Design review of a minibinder against a PaaX-like protein

The target was a transcriptional repressor PaaX-like central Cas2-like domain-containing protein from the Microgenomates group, or possibly one domain of it. Its site was largely helical, with lysines and arginines alongside hydrophobic side chains.

Target sequence: MHAMGRRSKTTDLLLWALEKSIDTGIFLYDFAYYTHHYAYGQPNLDRYELYHIVQRLKKKGWVETIKNEGKVLVKLTSTGRNQLAIEKALKLNKWDGKFRVVIFDIPEKSRKVRNILRWKLKSWGFKYLQKSIWVSKKEVEKPMREFIKELGVEKWVHVLVCTDIGSNVSIFNDR

Starting binder, 80 residues: QSVSSADAAEMILTAASIARRMIRRLEARFGDGDEDIQELLDDMRELVDEAEANAGSGNHEEALRLLRVIFQVLFELEDQ

In silico complex, binder last:
């Protein structure tokens, strides 16, 4: 239910800077020196800690690194940008007035992937409306469709973007 | 041109071994009190078995798709 509670502030700061760098990337240890200096009033972020953060992000496929004359350039991948966009959508409380509805009818022999889909729906904050129908106000339809394709269940799962889901809106604790 | 059949099978077996290690770590980390997570990890283990079976039958594209899903779930759990 909580997506980001254990990621370090250093990791968040690095990802923010990488997102702002667009396609140019940042030189990792220049980032450590100047950002730490301004943000904390201390001379350095731990270079060893930053190395391990970058290696973990590389393993997840979120960043790539390029060695350039003894320096390390770090860039976000398209996967990393998409994941940051998903995280922003989940944290944003501003509602665009639309509902994202996931409906599915996955055969029993595909029970394992159905369970994965349900776990992902819960993880991204979808609310159960009724049997095999889940609803969210979050703008996550694109990444959800990508996941459904990768899961291999496109023919049984549909993601709708709706302006009205009827009178039963109590699942969002009406405000 | 695709990766050779022997190279693809080796990649799949290596990834499956890594996935099983992650599953064991996550099972130990979450404990018995997280029944939904333990069920999900059991499902992951079964999917790893399916990925290996697909590799053994020459269905390397399907095996790799399963592994991508498996690792997405496992890394998400690891980040919790």
């Amino acid at each position: 239910m909580h997506a980001m509670g254990r990621r370090s502030k250093t990791t968040d700061l690095l990802l923010w800077a990488l997102e702002k760098s667009i396609d140019t990337g940042i030189f990792l240890y220049d980032f450590a020196y100047y950002t730490h200096h301004y943000a904390y009033g201390q001379p350095n972020l731990d270079r060893y800690e930053l190395y391990h953060i970058v290696q973990r992000l590389k393993k997840k496929g979120w960043v790539e690194t390029i060695k350039n004359e003894g320096k390390v350039l770090v860039k976000l991948t398209s996967t990393g940008r998409n994941q940051l966009a998903i995280e922003k959508a989940l944290k944003l409380n501003k509602w665009d007035g639309k509902f994202r509805v996931v409906i599915f009818d996955i055969p029993e022999k595909s029970r394992k992937v159905r369970n994965i889909l349900r776990w992902k729906l819960k993880s991204w904050g979808f609310k159960y409306l009724q049997k095999s129908i889940w609803v969210s106000k979050k703008e996550v339809e694109k990444p959800m469709r990508e996941f459904i394709k990768e899961l291999g269940v496109e023919k049984w799962v549909h993601v709708l973007v709706c302006t009205d889901i009827g009178s039963n809106v109590s699942i969002f604790n009406d405000r | 041109q695709s990766v050779s059949s022997a190279d693809a099978a080796e990649m799949i077996l290596t990834a499956a071994s890594i996935a099983r290690r992650m599953i064991r770590r996550l099972e130990a980390r979450f404990g018995d009190g997280d029944e939904d997570i333990q069920e999900l990890l059991d499902d992951m283990r079964e999917l790893v078995d399916e990925a290996e079976a697909n590799a053994g039958s020459g269905n390397h594209e399907e095996a790799l798709r399963l592994l991508r899903v498996i690792f997405q779930v496992l890394f998400e759990l690891e980040d919790q």

All structures and binding effects here were computed, and would take experiments to confirm.

At the start, binder helices 2 and 3 formed the interface. Their Leu40, Met44, Val73 and Leu77 covered target Ile116 and Trp119, while binder Glu46, Glu76 and Asp79 paired with target Lys112, Lys120 and Lys60. Each variant was made from the best binder so far, called the parent, and compared with it.

1. Q80E changed the binder's last residue, which grazed target Trp119. Of the two, parent and variant, the better predicted binder was the parent. The variant could not be placed reliably on the target, so its contacts offered no explanation.

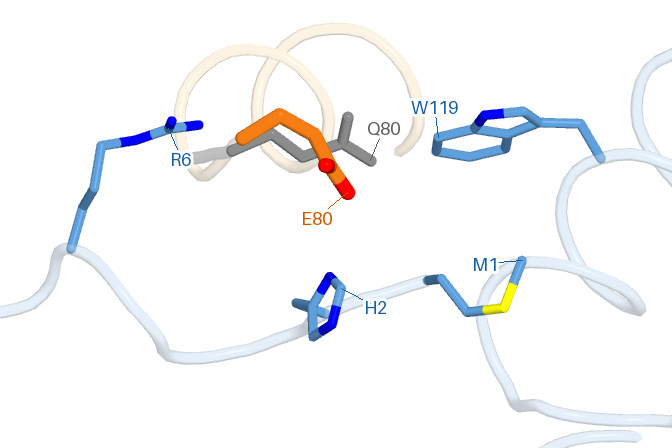
Q80E laid onto the parent's pose, with the old side chain gray, the new one orange, and target Met1, His2, Arg6 and Trp119 blue. Only one of the repeated predictions is pictured each time, with dashes for its possible hydrogen bonds; the text counts only contacts that most of the models share.

2. S57T altered a helix 2 serine with no lasting target contact. It rendered the binder neither more nor less potent in the prediction, and the parent was retained. Threonine also stayed clear of the target, which probably explained the tie.

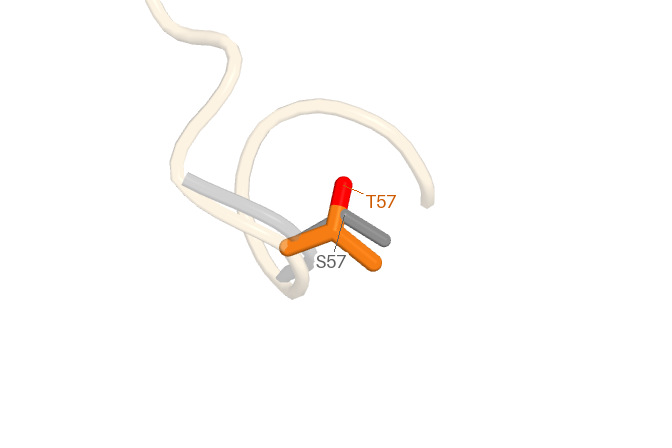
S57T, with the parent laid onto the variant's pose and no target residue close enough to draw.

3. A15D replaced a helix 1 alanine that did not engage the target. It left the design a stronger predicted binder, and this became the parent. Asp15 formed no persistent contact in this model, but binder Glu46 gained a salt bridge to target Arg111 and binder Val73 met target Ile116, while binder Gln72 left target Phe147. Extra negative charge may have suited the basic site.

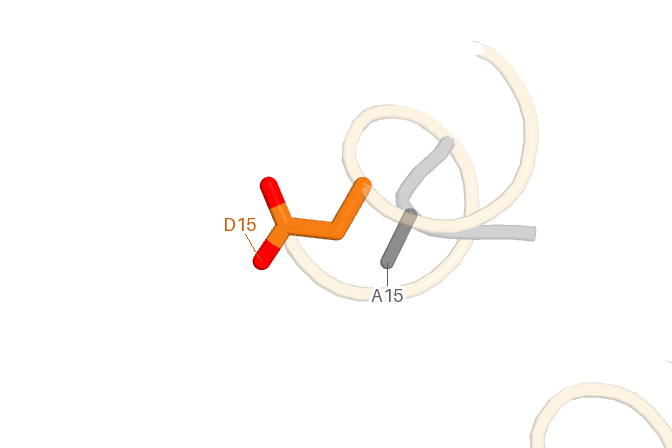
A15D, with no target residue close enough to draw.

4. R29I/L47E changed a helix 1 arginine outside the interface and a helix 2 leucine resting against target Lys112. Of the two designs, the parent was predicted to bind far better. Glu47 formed a salt bridge with that lysine and binder Phe75 and Glu78 reached target Arg56, though binder Val73 lost target Ile116. These contacts did not explain so large a drop, and neither mutation was tested alone.

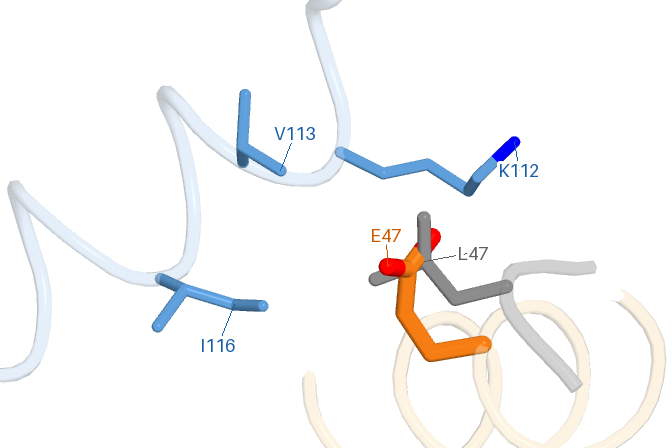
L47E with target Lys112, Val113 and Ile116.

5. E76T replaced a helix 3 glutamate that lay against target Trp119, paired with target Lys120 and hydrogen-bonded to target Ser123. It rendered the binder less potent in the model and was dropped. Threonine kept only the tryptophan contact, probably being too short for the polar partners and lacking a charge for the lysine.

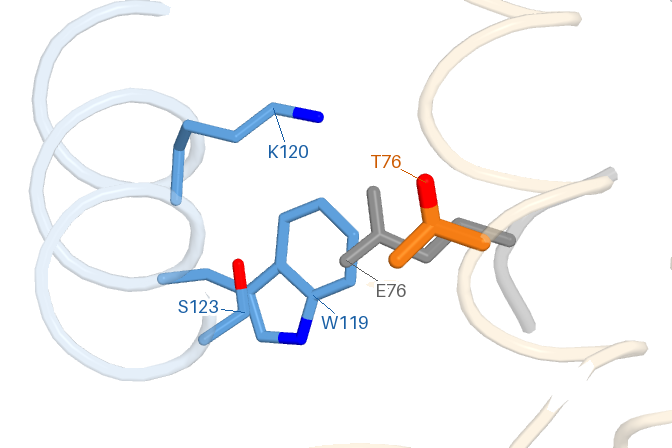
E76T with target Trp119, Lys120 and Ser123.

6. F30L/L47M/E76F changed a noncontacting helix 1 phenylalanine, the leucine beside target Lys112, and the glutamate engaging target Trp119, Lys120 and Ser123. The set left a far weaker predicted binder and was discarded. No dependable binding pose emerged. Losing the Glu76 carboxylate plausibly contributed, as in E76T, but the effects could not be separated.

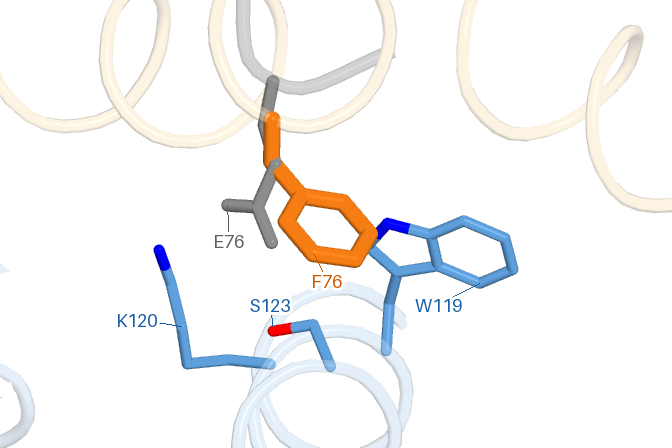
E76F with target Trp119, Lys120 and Ser123.

7. F75W enlarged a helix 3 ring that lay against target Lys59 and Lys60. Between parent and variant, the computed advantage went to the parent. Tryptophan kept those contacts and hydrogen-bonded to the Lys59 backbone, but binder Glu46, Val73 and Glu76 lost target Arg111, Ile116 and Ser123, respectively. The bulkier ring may have shifted the binder on the site.

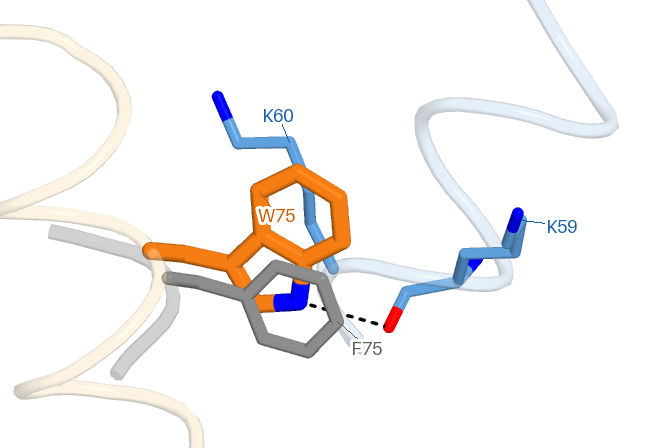
F75W with target Lys59 and Lys60.

8. D43K/V73I altered both interface helices. Binder Asp43 had paired with target Arg111, touched target Lys112 and hydrogen-bonded to target Asn115, while binder Val73 sat against target Ile116 and Trp119. The pair rendered the binder far less potent by prediction and was not kept. The variant's placement was uncertain. A lysine facing basic residues suggested repulsion, although D43K was not tested alone.

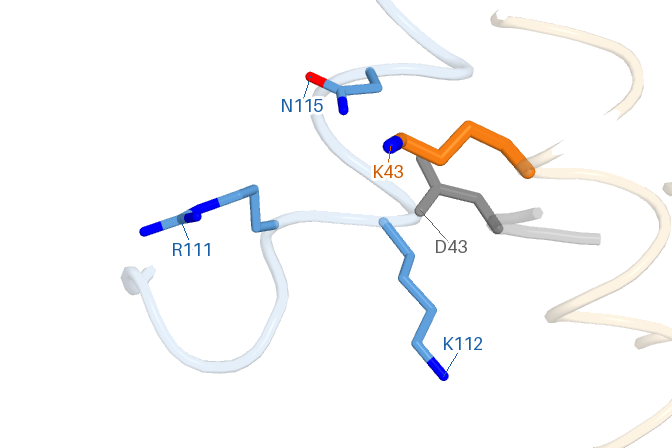
D43K with target Arg111, Lys112 and Asn115.

9. D43E lengthened the helix 2 acid facing target Arg111, Lys112 and Asn115. It left the design a weaker binder in the model, so the parent stood. Glu43 kept the lysine and asparagine contacts, but neither it nor binder Glu46 paired with target Arg111. Since charge was unchanged, aspartate's shorter reach seemed to matter.

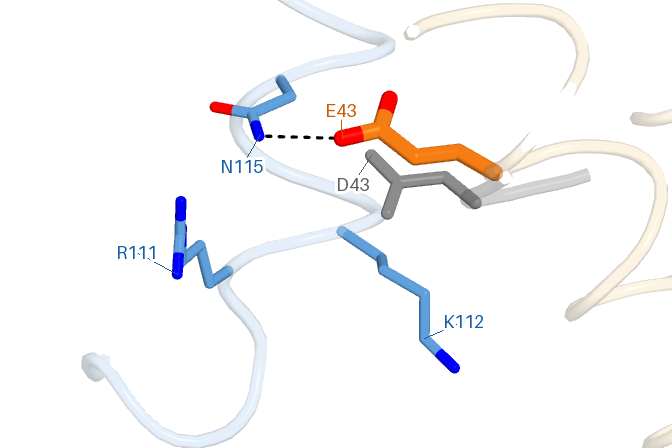
D43E with target Arg111, Lys112 and Asn115.

10. D43F/F75Y replaced that same aspartate and the phenylalanine lying on target Lys59 and Lys60. Of the two designs, the better predicted binder was by far the parent. Phe43 touched target Lys112 and Asn115 without the former salt bridge or hydrogen bond, and Tyr75 traded target Lys59 for Arg56. The missing polar bonds were a likely cost, though the tyrosine could have contributed.

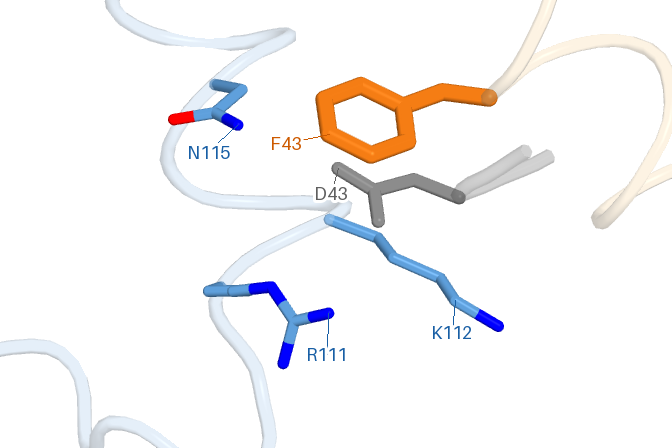
D43F with target Arg111, Lys112 and Asn115.

11. E50D shortened a helix 2 glutamate that only brushed target Lys112. It made the binder neither more nor less potent in the calculation and was not carried forward. Asp50 formed a salt bridge with the lysine, while binder Val73 lost target Ile116, perhaps offsetting the gain.

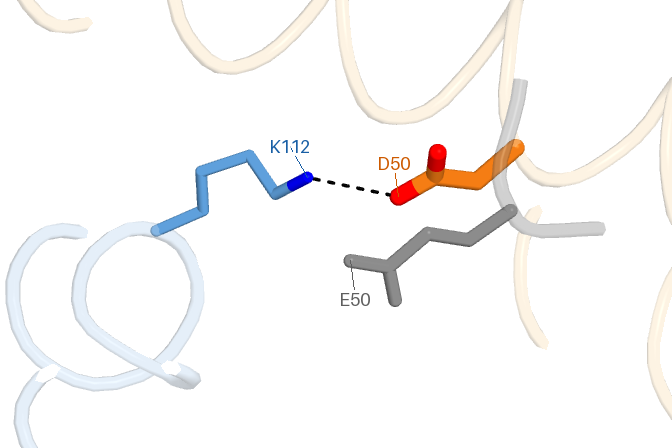
E50D with target Lys112.

12. E50R reversed the charge of the same glutamate near target Lys112. It left a far weaker predicted binder and was dropped. Arg50 found no lasting partner, binder Asp43 and Glu46 lost their salt bridges to target Arg111, and Asp43 paired with target Lys112 instead. A positive charge here probably disturbed the neighbouring acid-base pairs.

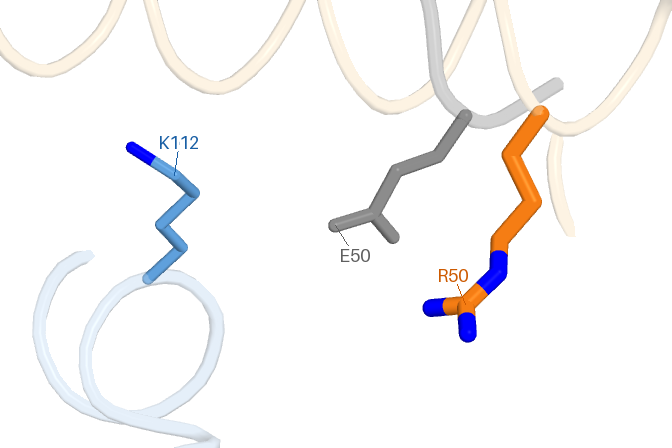
E50R with target Lys112.

13. V73I/Q80R changed the helix 3 valine on target Ile116 and Trp119, and the terminal glutamine skimming that tryptophan. Of the two designs, the better predicted binder was the variant, which became the parent. Ile73 contacted target Ile116 and Lys120, while Arg80 lay against target Trp119 and hydrogen-bonded through its backbone to target Arg6. Binder Glu78 gained a salt bridge to target Arg56, and binder Arg68 lost its bridge to target Glu150. Fuller coverage of the hydrophobic patch may have helped, but neither mutation could be credited alone.

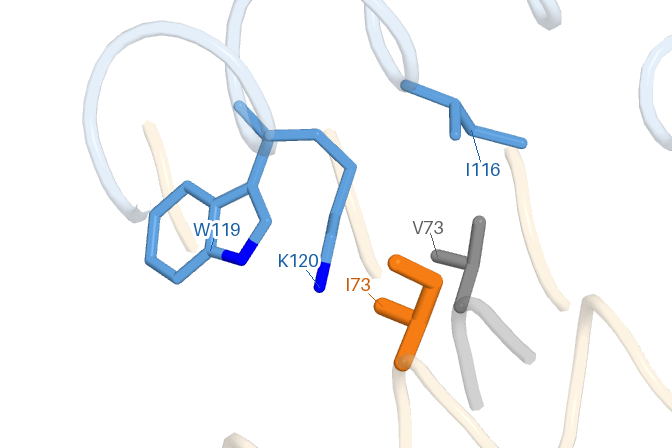
V73I with target Ile116, Trp119 and Lys120.

14. E27K/E35P/D36E changed noncontacting glutamates in helices 1 and 2, plus an aspartate that just reached target Lys122. Together they rendered the binder more potent in the prediction, and all were carried forward. Glu36 formed a salt bridge with target Lys122, as did binder Glu50 with target Lys112, while Lys27 and Pro35 stayed off the target. The longer acid may have reached better, and proline may have steadied the start of helix 2, but neither effect was isolated.

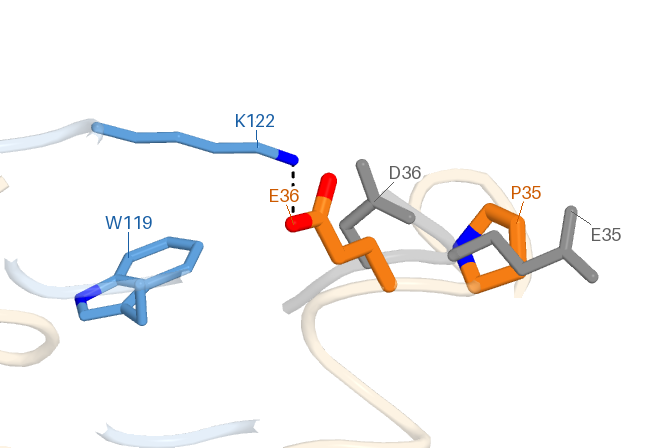
D36E and E35P with target Trp119 and Lys122.

15. D43F/R68K/L77I replaced the aspartate engaging target Arg111, Lys112 and Asn115, a helix 3 arginine against target Lys60 and Gly61, and a leucine on target Trp119. The set left a far weaker computed binder, and the parent was retained. Lys68 bonded to target Thr79 and Glu150, Ile77 kept the tryptophan contact, and Phe43 touched the aspartate's partners without polar bonds. Suspicion again fell on D43F, without a separate test.

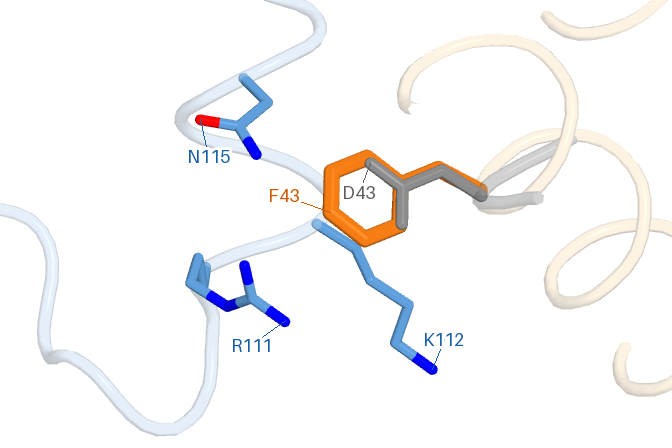
D43F with target Arg111, Lys112 and Asn115.

16. S2P/D32K changed loop residues with no sustained target contact. Of parent and variant, neither was predicted to be the better binder, so the parent stayed. The new residues also lay outside the interface, the likely reason for the tie.

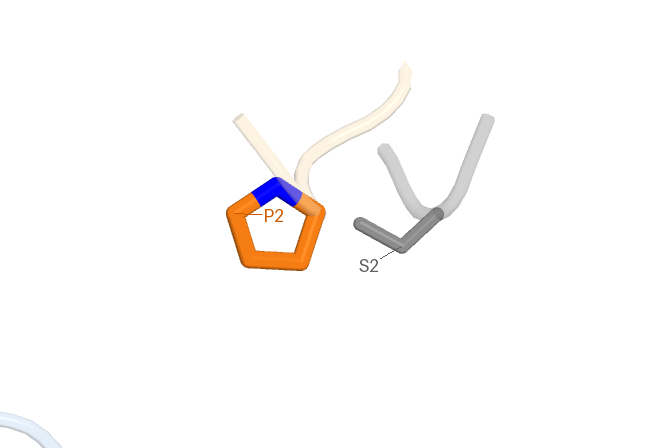
S2P, with no target residue close enough to draw.

17. V3M replaced a valine in the binder's N-terminal loop that did not engage the target. It rendered the binder neither more nor less potent in the model and was not adopted. Methionine found no partner either, suggesting that this position mattered little.

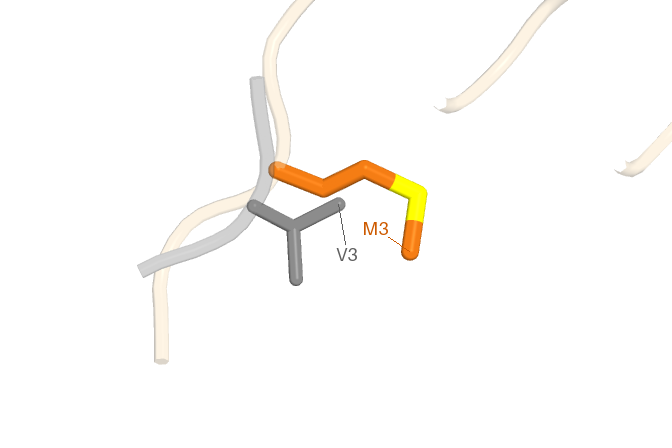
V3M, with no target residue close enough to draw.

The best design was variant 14, carrying A15D/E27K/E35P/D36E/V73I/Q80R. It was predicted to bind far better than the start, with a confidently modelled interface in which binder Asp15 also paired with target Lys59.

Final binder: QSVSSADAAEMILTDASIARRMIRRLKARFGDGDPEIQELLDDMRELVDEAEANAGSGNHEEALRLLRVIFQILFELEDR

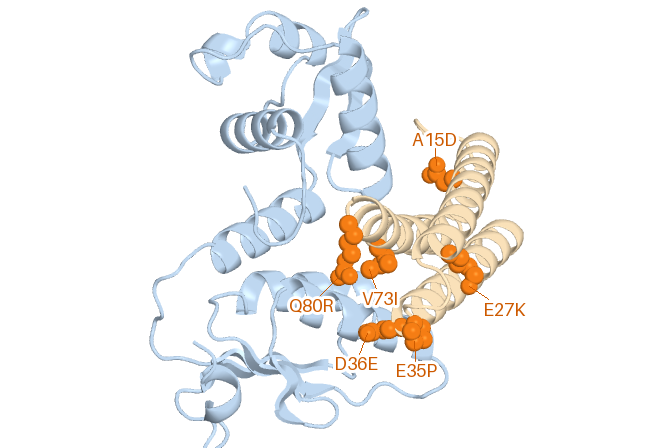
The final complex, with the target pale blue, the binder pale orange and side chains that differ from the start as orange spheres.

The predictions favored a hydrophobic centre flanked by acids. Binder Ile37, Leu40, Met44, Val69, Ile73 and Leu77 supplied aliphatic cover for target Ile116 and Trp119, with binder Arg80 also against the tryptophan. Binder Asp43, Glu46 and Glu50 met target Arg111 and Lys112, and binder Glu76 held target Lys120 and Ser123. Binder Glu36 paired with target Lys122, and binder Glu78 and Asp79 with target Arg56.

Among single mutations, the predictions preferred aspartate at binder positions 15 and 43, glutamate at 76, phenylalanine at 75 and either acid at 50. They disfavored arginine at 50, tryptophan at 75 and every variant that replaced Asp43 or Glu76. Added acid was not always welcome, since Glu80 and the variant containing Glu47 both bound worse in the models. Nor did a new salt bridge or hydrogen bond ensure a predicted gain: the favored designs kept the polar contacts of binder Asp43 and Glu76 and built around them.